The target, an NmrA-like domain-containing protein from flowering plants (Mesangiospermae), possibly just one domain of it: MASSKSKILFIGGTGYIGKYIVEASVLAGHPTFVLVRESTLVSDSRAQVIGTFKSLGVDFIIGDLYDHKSLVEAIKKVDVVIPIS

The starting design, a 94-residue minibinder: MKKFIARLRIEFLDEDGDLIEIEVEAEVYEDEDDEDLELYRYVFKANIKHKGKEIKIEFTFFVNKNFSEESLSDLDLLELIGGFLYRANFKIIN

Structure prediction before any mutation:
């Protein structure tokens, strides 16, 4: 069955460049996840991009690149991981 | 380890304002793995020669080892790469 597309996790997706690529993933039909720190979810400077992602159906996974355990758990939920720098 | 050549048809607007359609060859290859995170690290490389200029495109992505037992020529991976190329002002066509 070719109906399910690869699940994609973006790391760094709330910055300017990442926003564009995350939106493209959703438009291509991929189940799309963004790794965020909890502080980012409540950040005023990121509020607009967070709202946009929510309206597009992006799922957020709480985690931190420097918290190995949180990273491992996030990666297990997806097929492809894209780091955006 | 795994390596393949992707042939992509792309569209972009060049410096002179011309809409260009060109076929490019891209290498997609695994250059290492991360046993701790259970990921294969992949690199996409493409080189476009246009009007005597060379445009190099390179990005890195990771594939879950469970998924990587399937072919990387999978259409889903090409669509994913297309999204990344779109951000770099290259639009995949067909």
């Amino acid at each position: 069955m070719a109906s399910s597309k690869s699940k994609i996790l973006f790391i760094g997706g709330t910055g300017y460049i990442g926003k564009y690529i995350v939106e493209a993933s959703v438009l291509a039909g991929h189940p799309t996840f963004v790794l965020v720190r909890e502080s980012t979810l409540v950040s005023d400077s990121r509020a607009q991009v967070i709202g946009t992602f929510k309206s597009l159906g992006v799922d957020f996974i709480i985690g931190d690149l420097y918290d190995h355990k949180s990273l491992v758990e996030a990666i297990k939920k997806v097929d492809v991981v894209i780091p955006i720098s | 380890m795994k390596k393949f050549i992707a042939r992509l048809r792309i569209e972009f607007l060049d410096e002179d304002g011309d809409l260009i359609e060109i076929e490019v060859e891209a290498e997609v290859y695994e250059d290492e793995d991360d046993e701790d995170l259970e990921l294969y690290r992949y690199v996409f490389k493409a080189n476009i020669k246009h009007k005597g200029k060379e445009i190099k495109i390179e990005f890195t992505f990771f594939v879950n080892k469970n998924f990587s037992e399937e072919s990387l020529s999978d259409l889903d991976l090409l669509e994913l790469i297309g999204g990344f190329l779109y951000r770099a002002n290259f639009k995949i066509i067909n």

The site combines an exposed strand, target D79 to P83, with helical surfaces around target I21 and I75 and a loop around target K5. The binder lays its fourth strand along the target's strand and rests its helix alongside. All structures here are computed, and every change in binding reflects a prediction about the interface, not a measurement.

Each mutant is compared with the baseline, the best design so far. Residues belong to the binder unless identified as the target's.

What does F62→Y + L77→D + L80→H do? It is predicted to be tolerated, and the baseline stays. On the fourth strand, Y62 keeps phenylalanine's backbone hydrogen bond to target V81 and its packing against target V81 and P83. In the helix, D77 gains a hydrogen bond to target S6, while H80 trades hydrophobic contact with target I8 and I82 for a hydrogen bond to target K5.

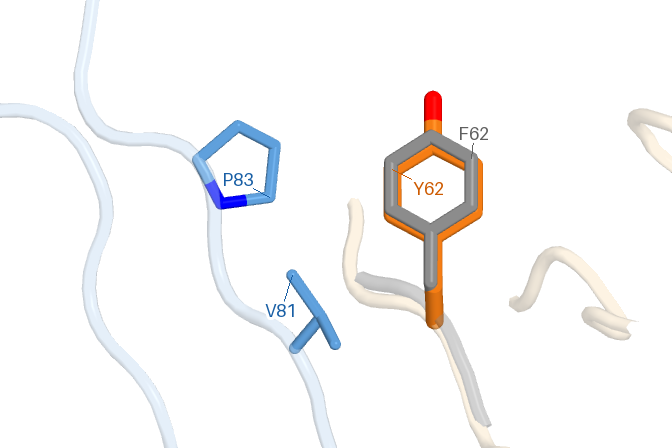
F62→Y, with the old side chain in gray, the new one in orange, and target V81 and P83 in blue. Only one of the repeated predictions is pictured each time, with dashes for its possible hydrogen bonds; the discussion ignores those that don't recur across predictions.

How does L37→Q + F67→H fare? This mutant is predicted to bind worse. The two loop residues had leaned on the target, L37 against its H68, L71 and I75 and F67 against its D79. The more polar replacements may pack less well, but the mutant cannot be placed reliably.

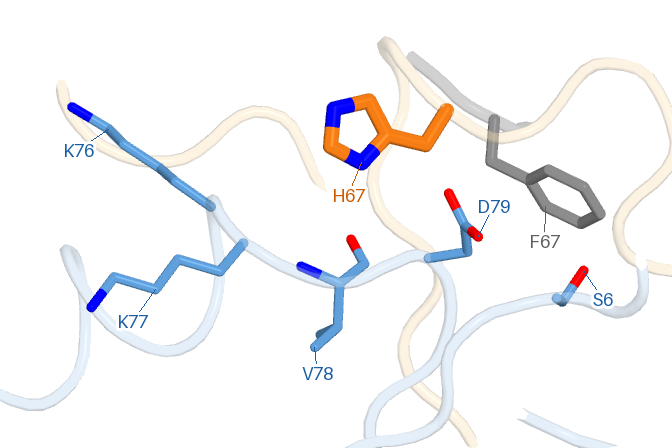
F67→H with target S6 and K76 to D79.

What about F67→R + L77→H? The calculation favors it, and it becomes the baseline. R67 still lies against target D79, but its positive charge adds a salt bridge there, and it hydrogen-bonds to target S6. H77 reaches target V80, where leucine had no lasting contact. Either swap could account for the gain.

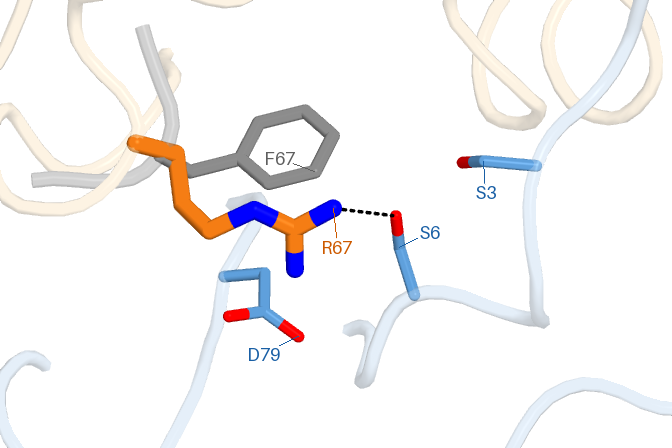
F67→R with target S3, S6 and D79.

What follows from L39→V + L75→W? Predicted binding is about the same, so neither swap is kept. On the third strand, the smaller valine preserves leucine's hydrophobic contact with target I75. Helix position 75 engages the target with neither side chain.

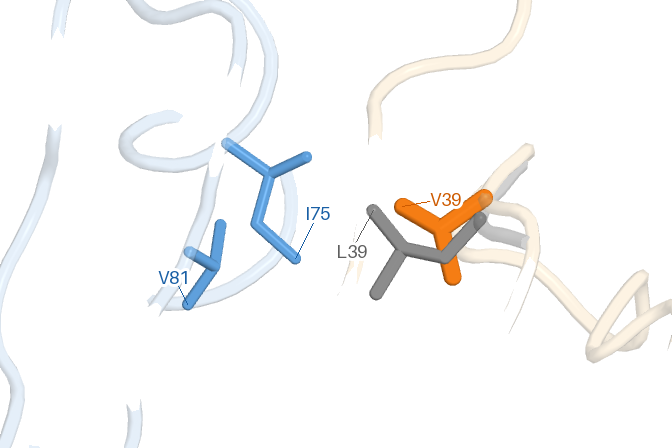
L39→V with target I75 and V81.

How does L37→F + D76→N + L80→M compare? It is neither favored nor disfavored by the calculation, and the baseline stands. F37 retains contact with target H68, V72 and I75 and adds target L71, while N76 meets target H30. M80 gives up leucine's packing against target I8, S25 and H30, so gains and losses may cancel.

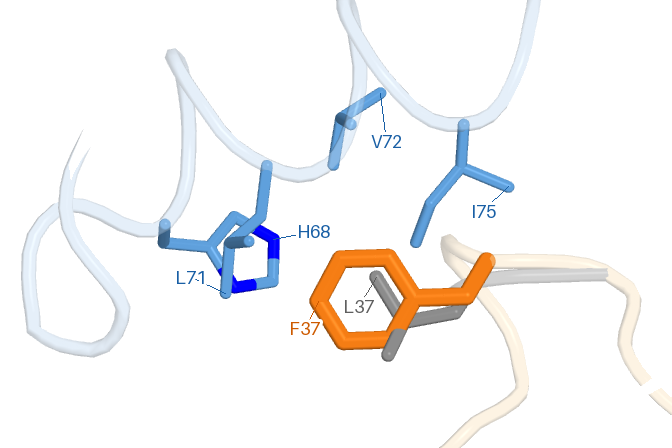
L37→F with target H68, L71, V72 and I75.

What happens with F59→G + L80→N? The pair is predicted to be damaging. Glycine removes a fourth-strand ring that covered target I82, and N80 leaves leucine's partners to merely graze target I17 and S85. Since the previous mutant lost the packing at position 80 without a net cost, F59→G is the likelier cause.

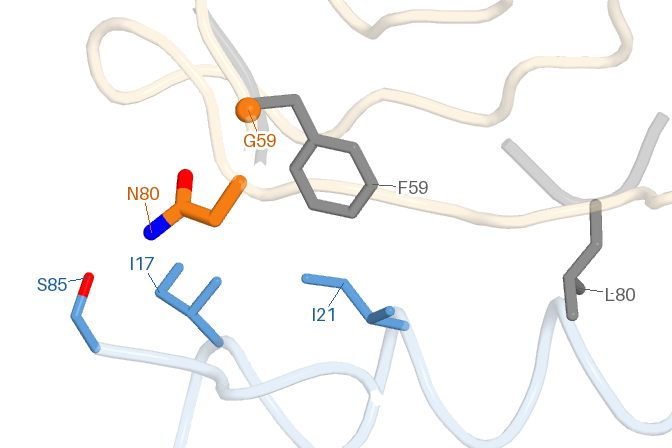
F59→G + L80→N with target I17, I21 and S85, the old binder overlaid on the new pose.

And F62→I + E79→F? This mutant is predicted to bind far worse, with no dependable bound arrangement. F62 had paired with target V81 and rested on target P83, whereas E79 in the helix had no stable partner. That suggests a branched isoleucine is a poor substitute for the flat ring.

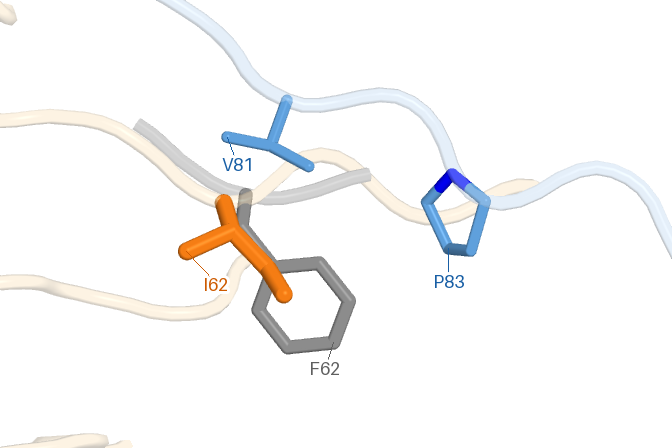
F62→I with target V81 and P83.

What comes of H77→V + F84→G? The swaps are predicted to be tolerated, though they are not kept. V77 loses contact with target V80, and glycine deletes a helix side chain that touched target F10, I21, S25 and I82. The binder shifts, but the contacts do not explain why these losses cost so little.

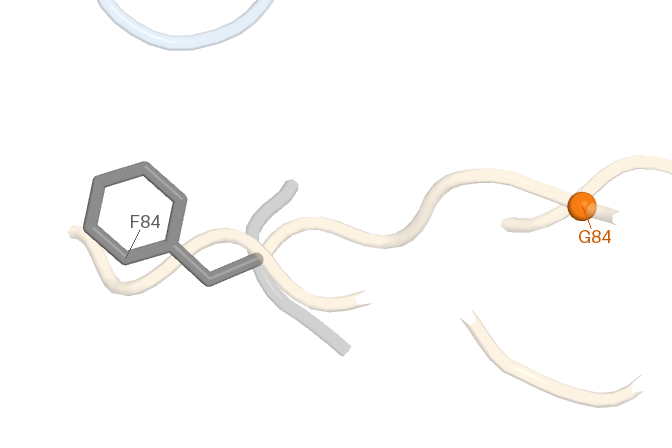
F84→G, the old binder overlaid on the new pose, with no target residue near enough to draw.

Where does F62→R + E79→D + L80→F land? The calculation strongly disfavors it and finds no convincing placement. A flexible, charged arginine replaces the ring against target P83, a plausible cause. The bulkier F80 might also fit poorly where leucine met target I8, S25 and H30.

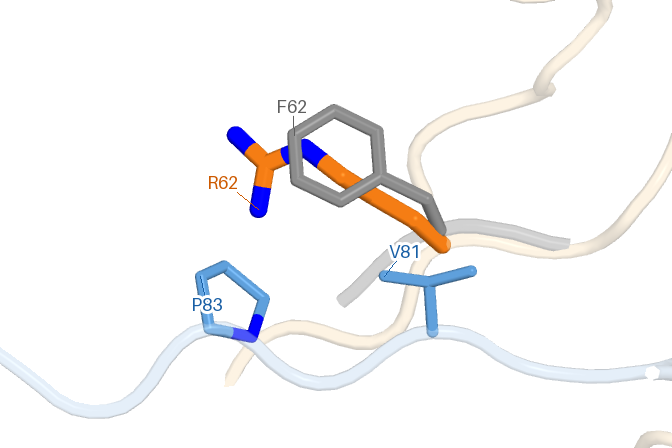
F62→R with target V81 and P83.

What is the effect of D36→N + F61→H + N64→D? It is predicted to be very damaging, leaving the complex uncertain. D36 had touched target H68, and F61 only brushed the target's strand. N64, on the fourth strand, had hydrogen-bonded to the backbone of target I75, V78 and D79. Aspartate lacks asparagine's side-chain donor and brings negative charge near target D79, which may explain the result.

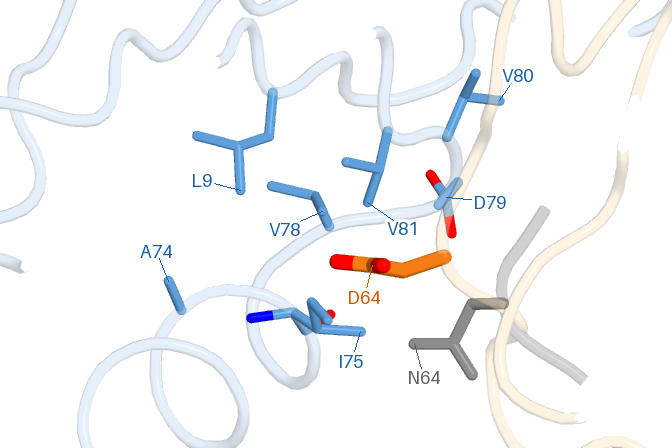
N64→D overlaid on the earlier pose, with target residues including I75, V78 and D79.

How about L39→P + L75→P? Far worse binding is predicted, and no trustworthy pose emerges. L39 had packed against target I75, while binder L75 had no regular partner. Proline lacks a backbone NH and disrupts both strands and helices, so the binder's own fold may suffer.

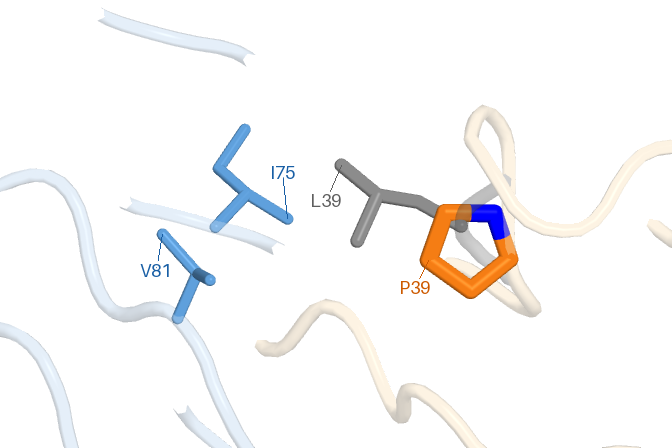
L39→P with target I75 and V81.

What does N64→F + A88→L bring? It is heavily disfavored by the calculation, which cannot settle on a complex. Phenylalanine cannot reproduce the amide's hydrogen bonds to the backbone of target I75 and V78. A88 in the helix had no persistent contact, so suspicion falls mainly on position 64.

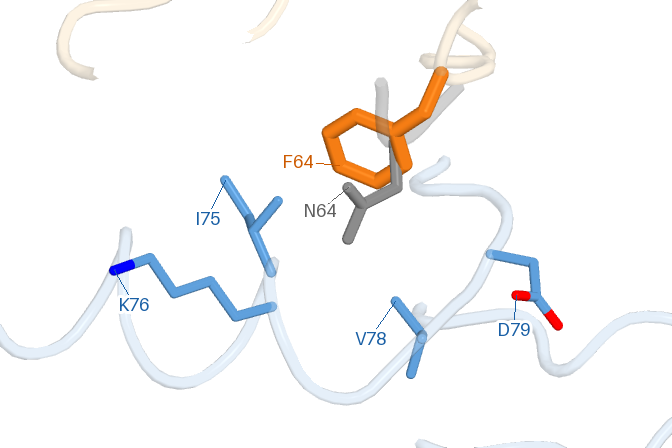
N64→F with target I75, K76, V78 and D79.

How does L80→Q + F84→V + Y86→F turn out? These helix swaps are predicted to be advantageous, and all enter the baseline. Where leucine offered only packing, Q80 hydrogen-bonds to target S4 and S6 while lying against target K5 and H30. Its amide seems suited to the loop's exposed backbone. V84 covers target A24 and S25 instead of phenylalanine's broader patch, and position 86 remains unengaged. The gain comes despite R67 losing its salt bridge.

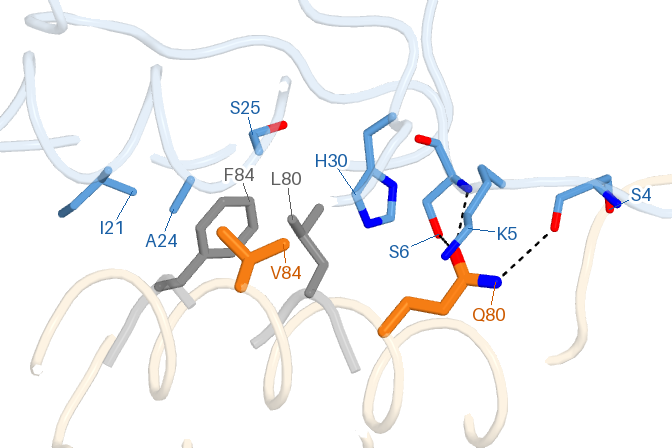
L80→Q + F84→V with target S4, K5, S6, I21, A24, S25 and H30.

What results from F59→E + F62→R + L72→I? The mutant is predicted to bind much worse. E59 loses the ring's contacts with target I21 and I82. R62 keeps the backbone bond to target V81 but no longer covers target P83, and loop position 72 skims target S4 and S6 as before. Strand pairing apparently needs hydrophobic support.

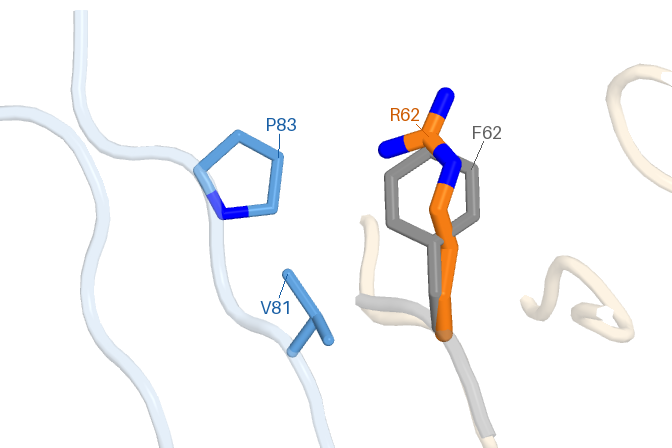
F62→R beside target V81 and P83.

And E32→I + Q80→I + I93→L? The calculation disfavors this set. Positions 32 and 93 have no firm target contact before or after, while I80 forfeits glutamine's hydrogen bonds to target S4 and S6. This supports a role for Q80, although the binder also shifts and L37 changes partners.

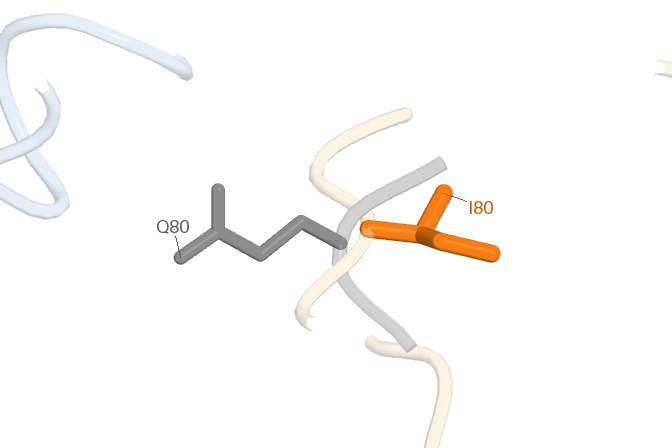
Q80→I, the old binder overlaid on the new pose, with no target residue in drawing range.

What happens with E35→S + D74→T? Better binding is predicted, and both swaps join the baseline. S35 gives up only a glancing loop contact with target H68. In the helix, T74 hydrogen-bonds to target K5 and S6, where aspartate had no steady partner. As the binder shifts, S71 also bonds to target S6 and R67 regains its salt bridge with target D79, all of which may contribute.

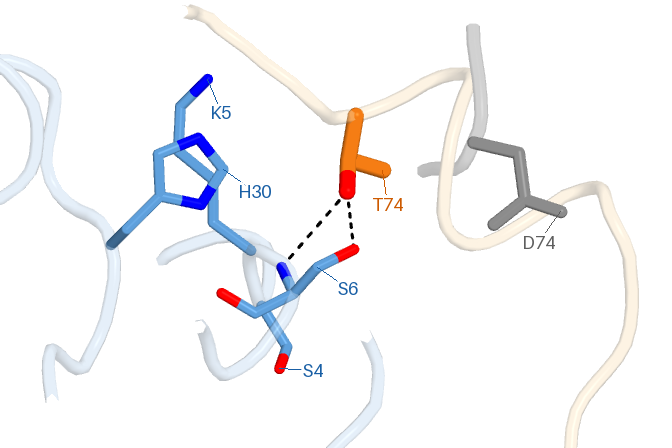
D74→T with target S4, K5, S6 and H30, the old binder overlaid on the new pose.

How does F61→V + R67→F fare? It is predicted to be severely damaging. V61 scarcely reaches target I82, which the ring had packed against. F67 still touches target D79 but cannot pair with its charge. Backbone bonds from S71 and T74 to the target's loop also disappear, so the cost may be spread over several sites.

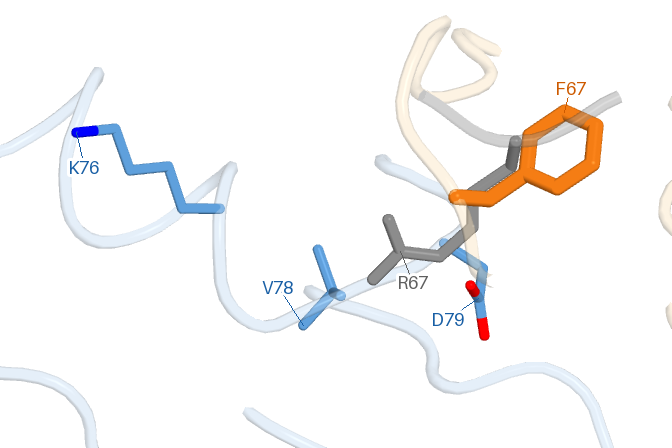
R67→F with target K76, V78 and D79.

What about D36→W + L39→K? The calculation strongly disfavors the pair and gives no reliable pose. Lysine puts a charge where leucine met the hydrophobic target I75, probably a poor match. Tryptophan might also crowd the loop where D36 lightly touched target H68 and V72.

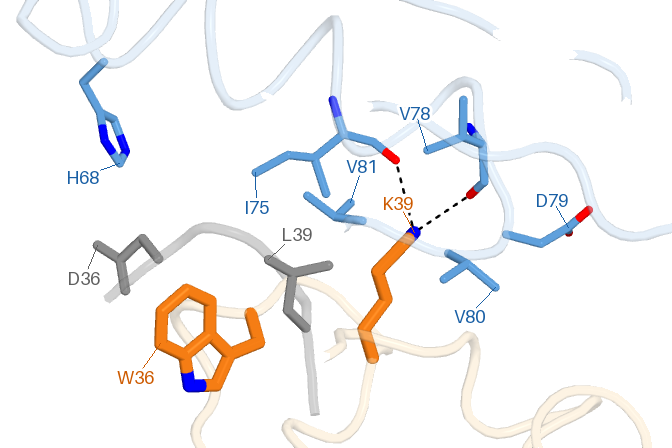
D36→W + L39→K with target H68, I75 and V78 to V81.

What does I22→V + N89→I do? It is predicted to be advantageous and becomes the baseline. Neither position, on the second strand and the helix respectively, holds a target contact before or after, so the effect is presumably indirect. The binder shifts, F61 moves from target I82 to target V80, and Q80 regains bonds to the backbone of target S4 and S6, while S71 and T74 lose backbone bonds. These exchanges do not clearly explain the gain.

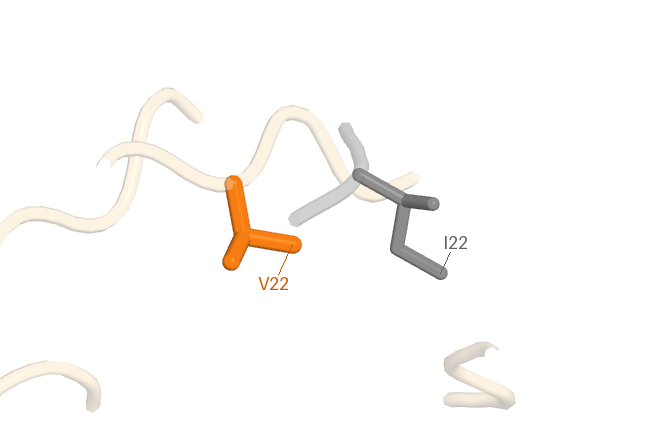
I22→V, with no target residue close enough to show.

That baseline is the best design overall, predicted to bind far better than the start. It carries I22→V + E35→S + F67→R + D74→T + L77→H + L80→Q + F84→V + Y86→F + N89→I.

Its sequence: MKKFIARLRIEFLDEDGDLIEVEVEAEVYEDEDDSDLELYRYVFKANIKHKGKEIKIEFTFFVNKNRSEESLSTLDHLEQIGGVLFRAIFKIIN

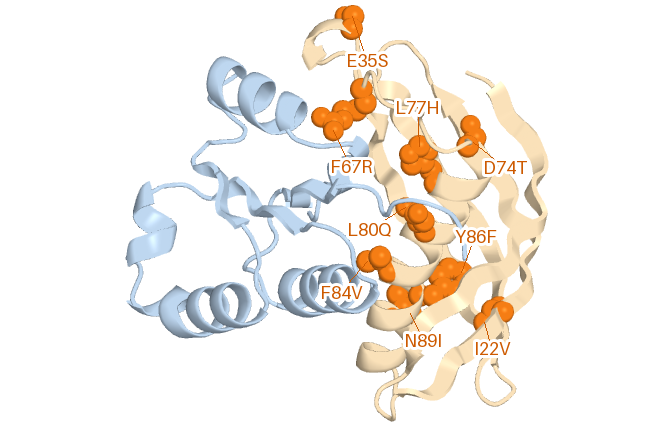
The final complex, with the target in pale blue, the binder in pale orange, and side chains that differ from the start as orange spheres.

Against this target, the predictions favor a binder strand paired with target D79 and V81, with an aromatic residue at 62 over target P83 and asparagine at 64 bonding to the backbone of target I75 and V78. Rings at 59 and 61 appear worth keeping, as do hydrophobic side chains at 37 and 39 against target I75. Polar groups suit the edge of the site: arginine at 67 near target D79, and threonine at 74 and glutamine at 80 near target S4 to S6. The modelled helix also sets I81, L85, A88 and I92 on hydrophobic target surface and pairs K91 with target E23, while position 84 can be small.

Because the swaps came in groups, these individual preferences are inferences. The mutants most disfavored by the calculation put charge on hydrophobic contacts, replace the amide at 64, strip rings from the pairing strand, or place proline within a strand and the helix.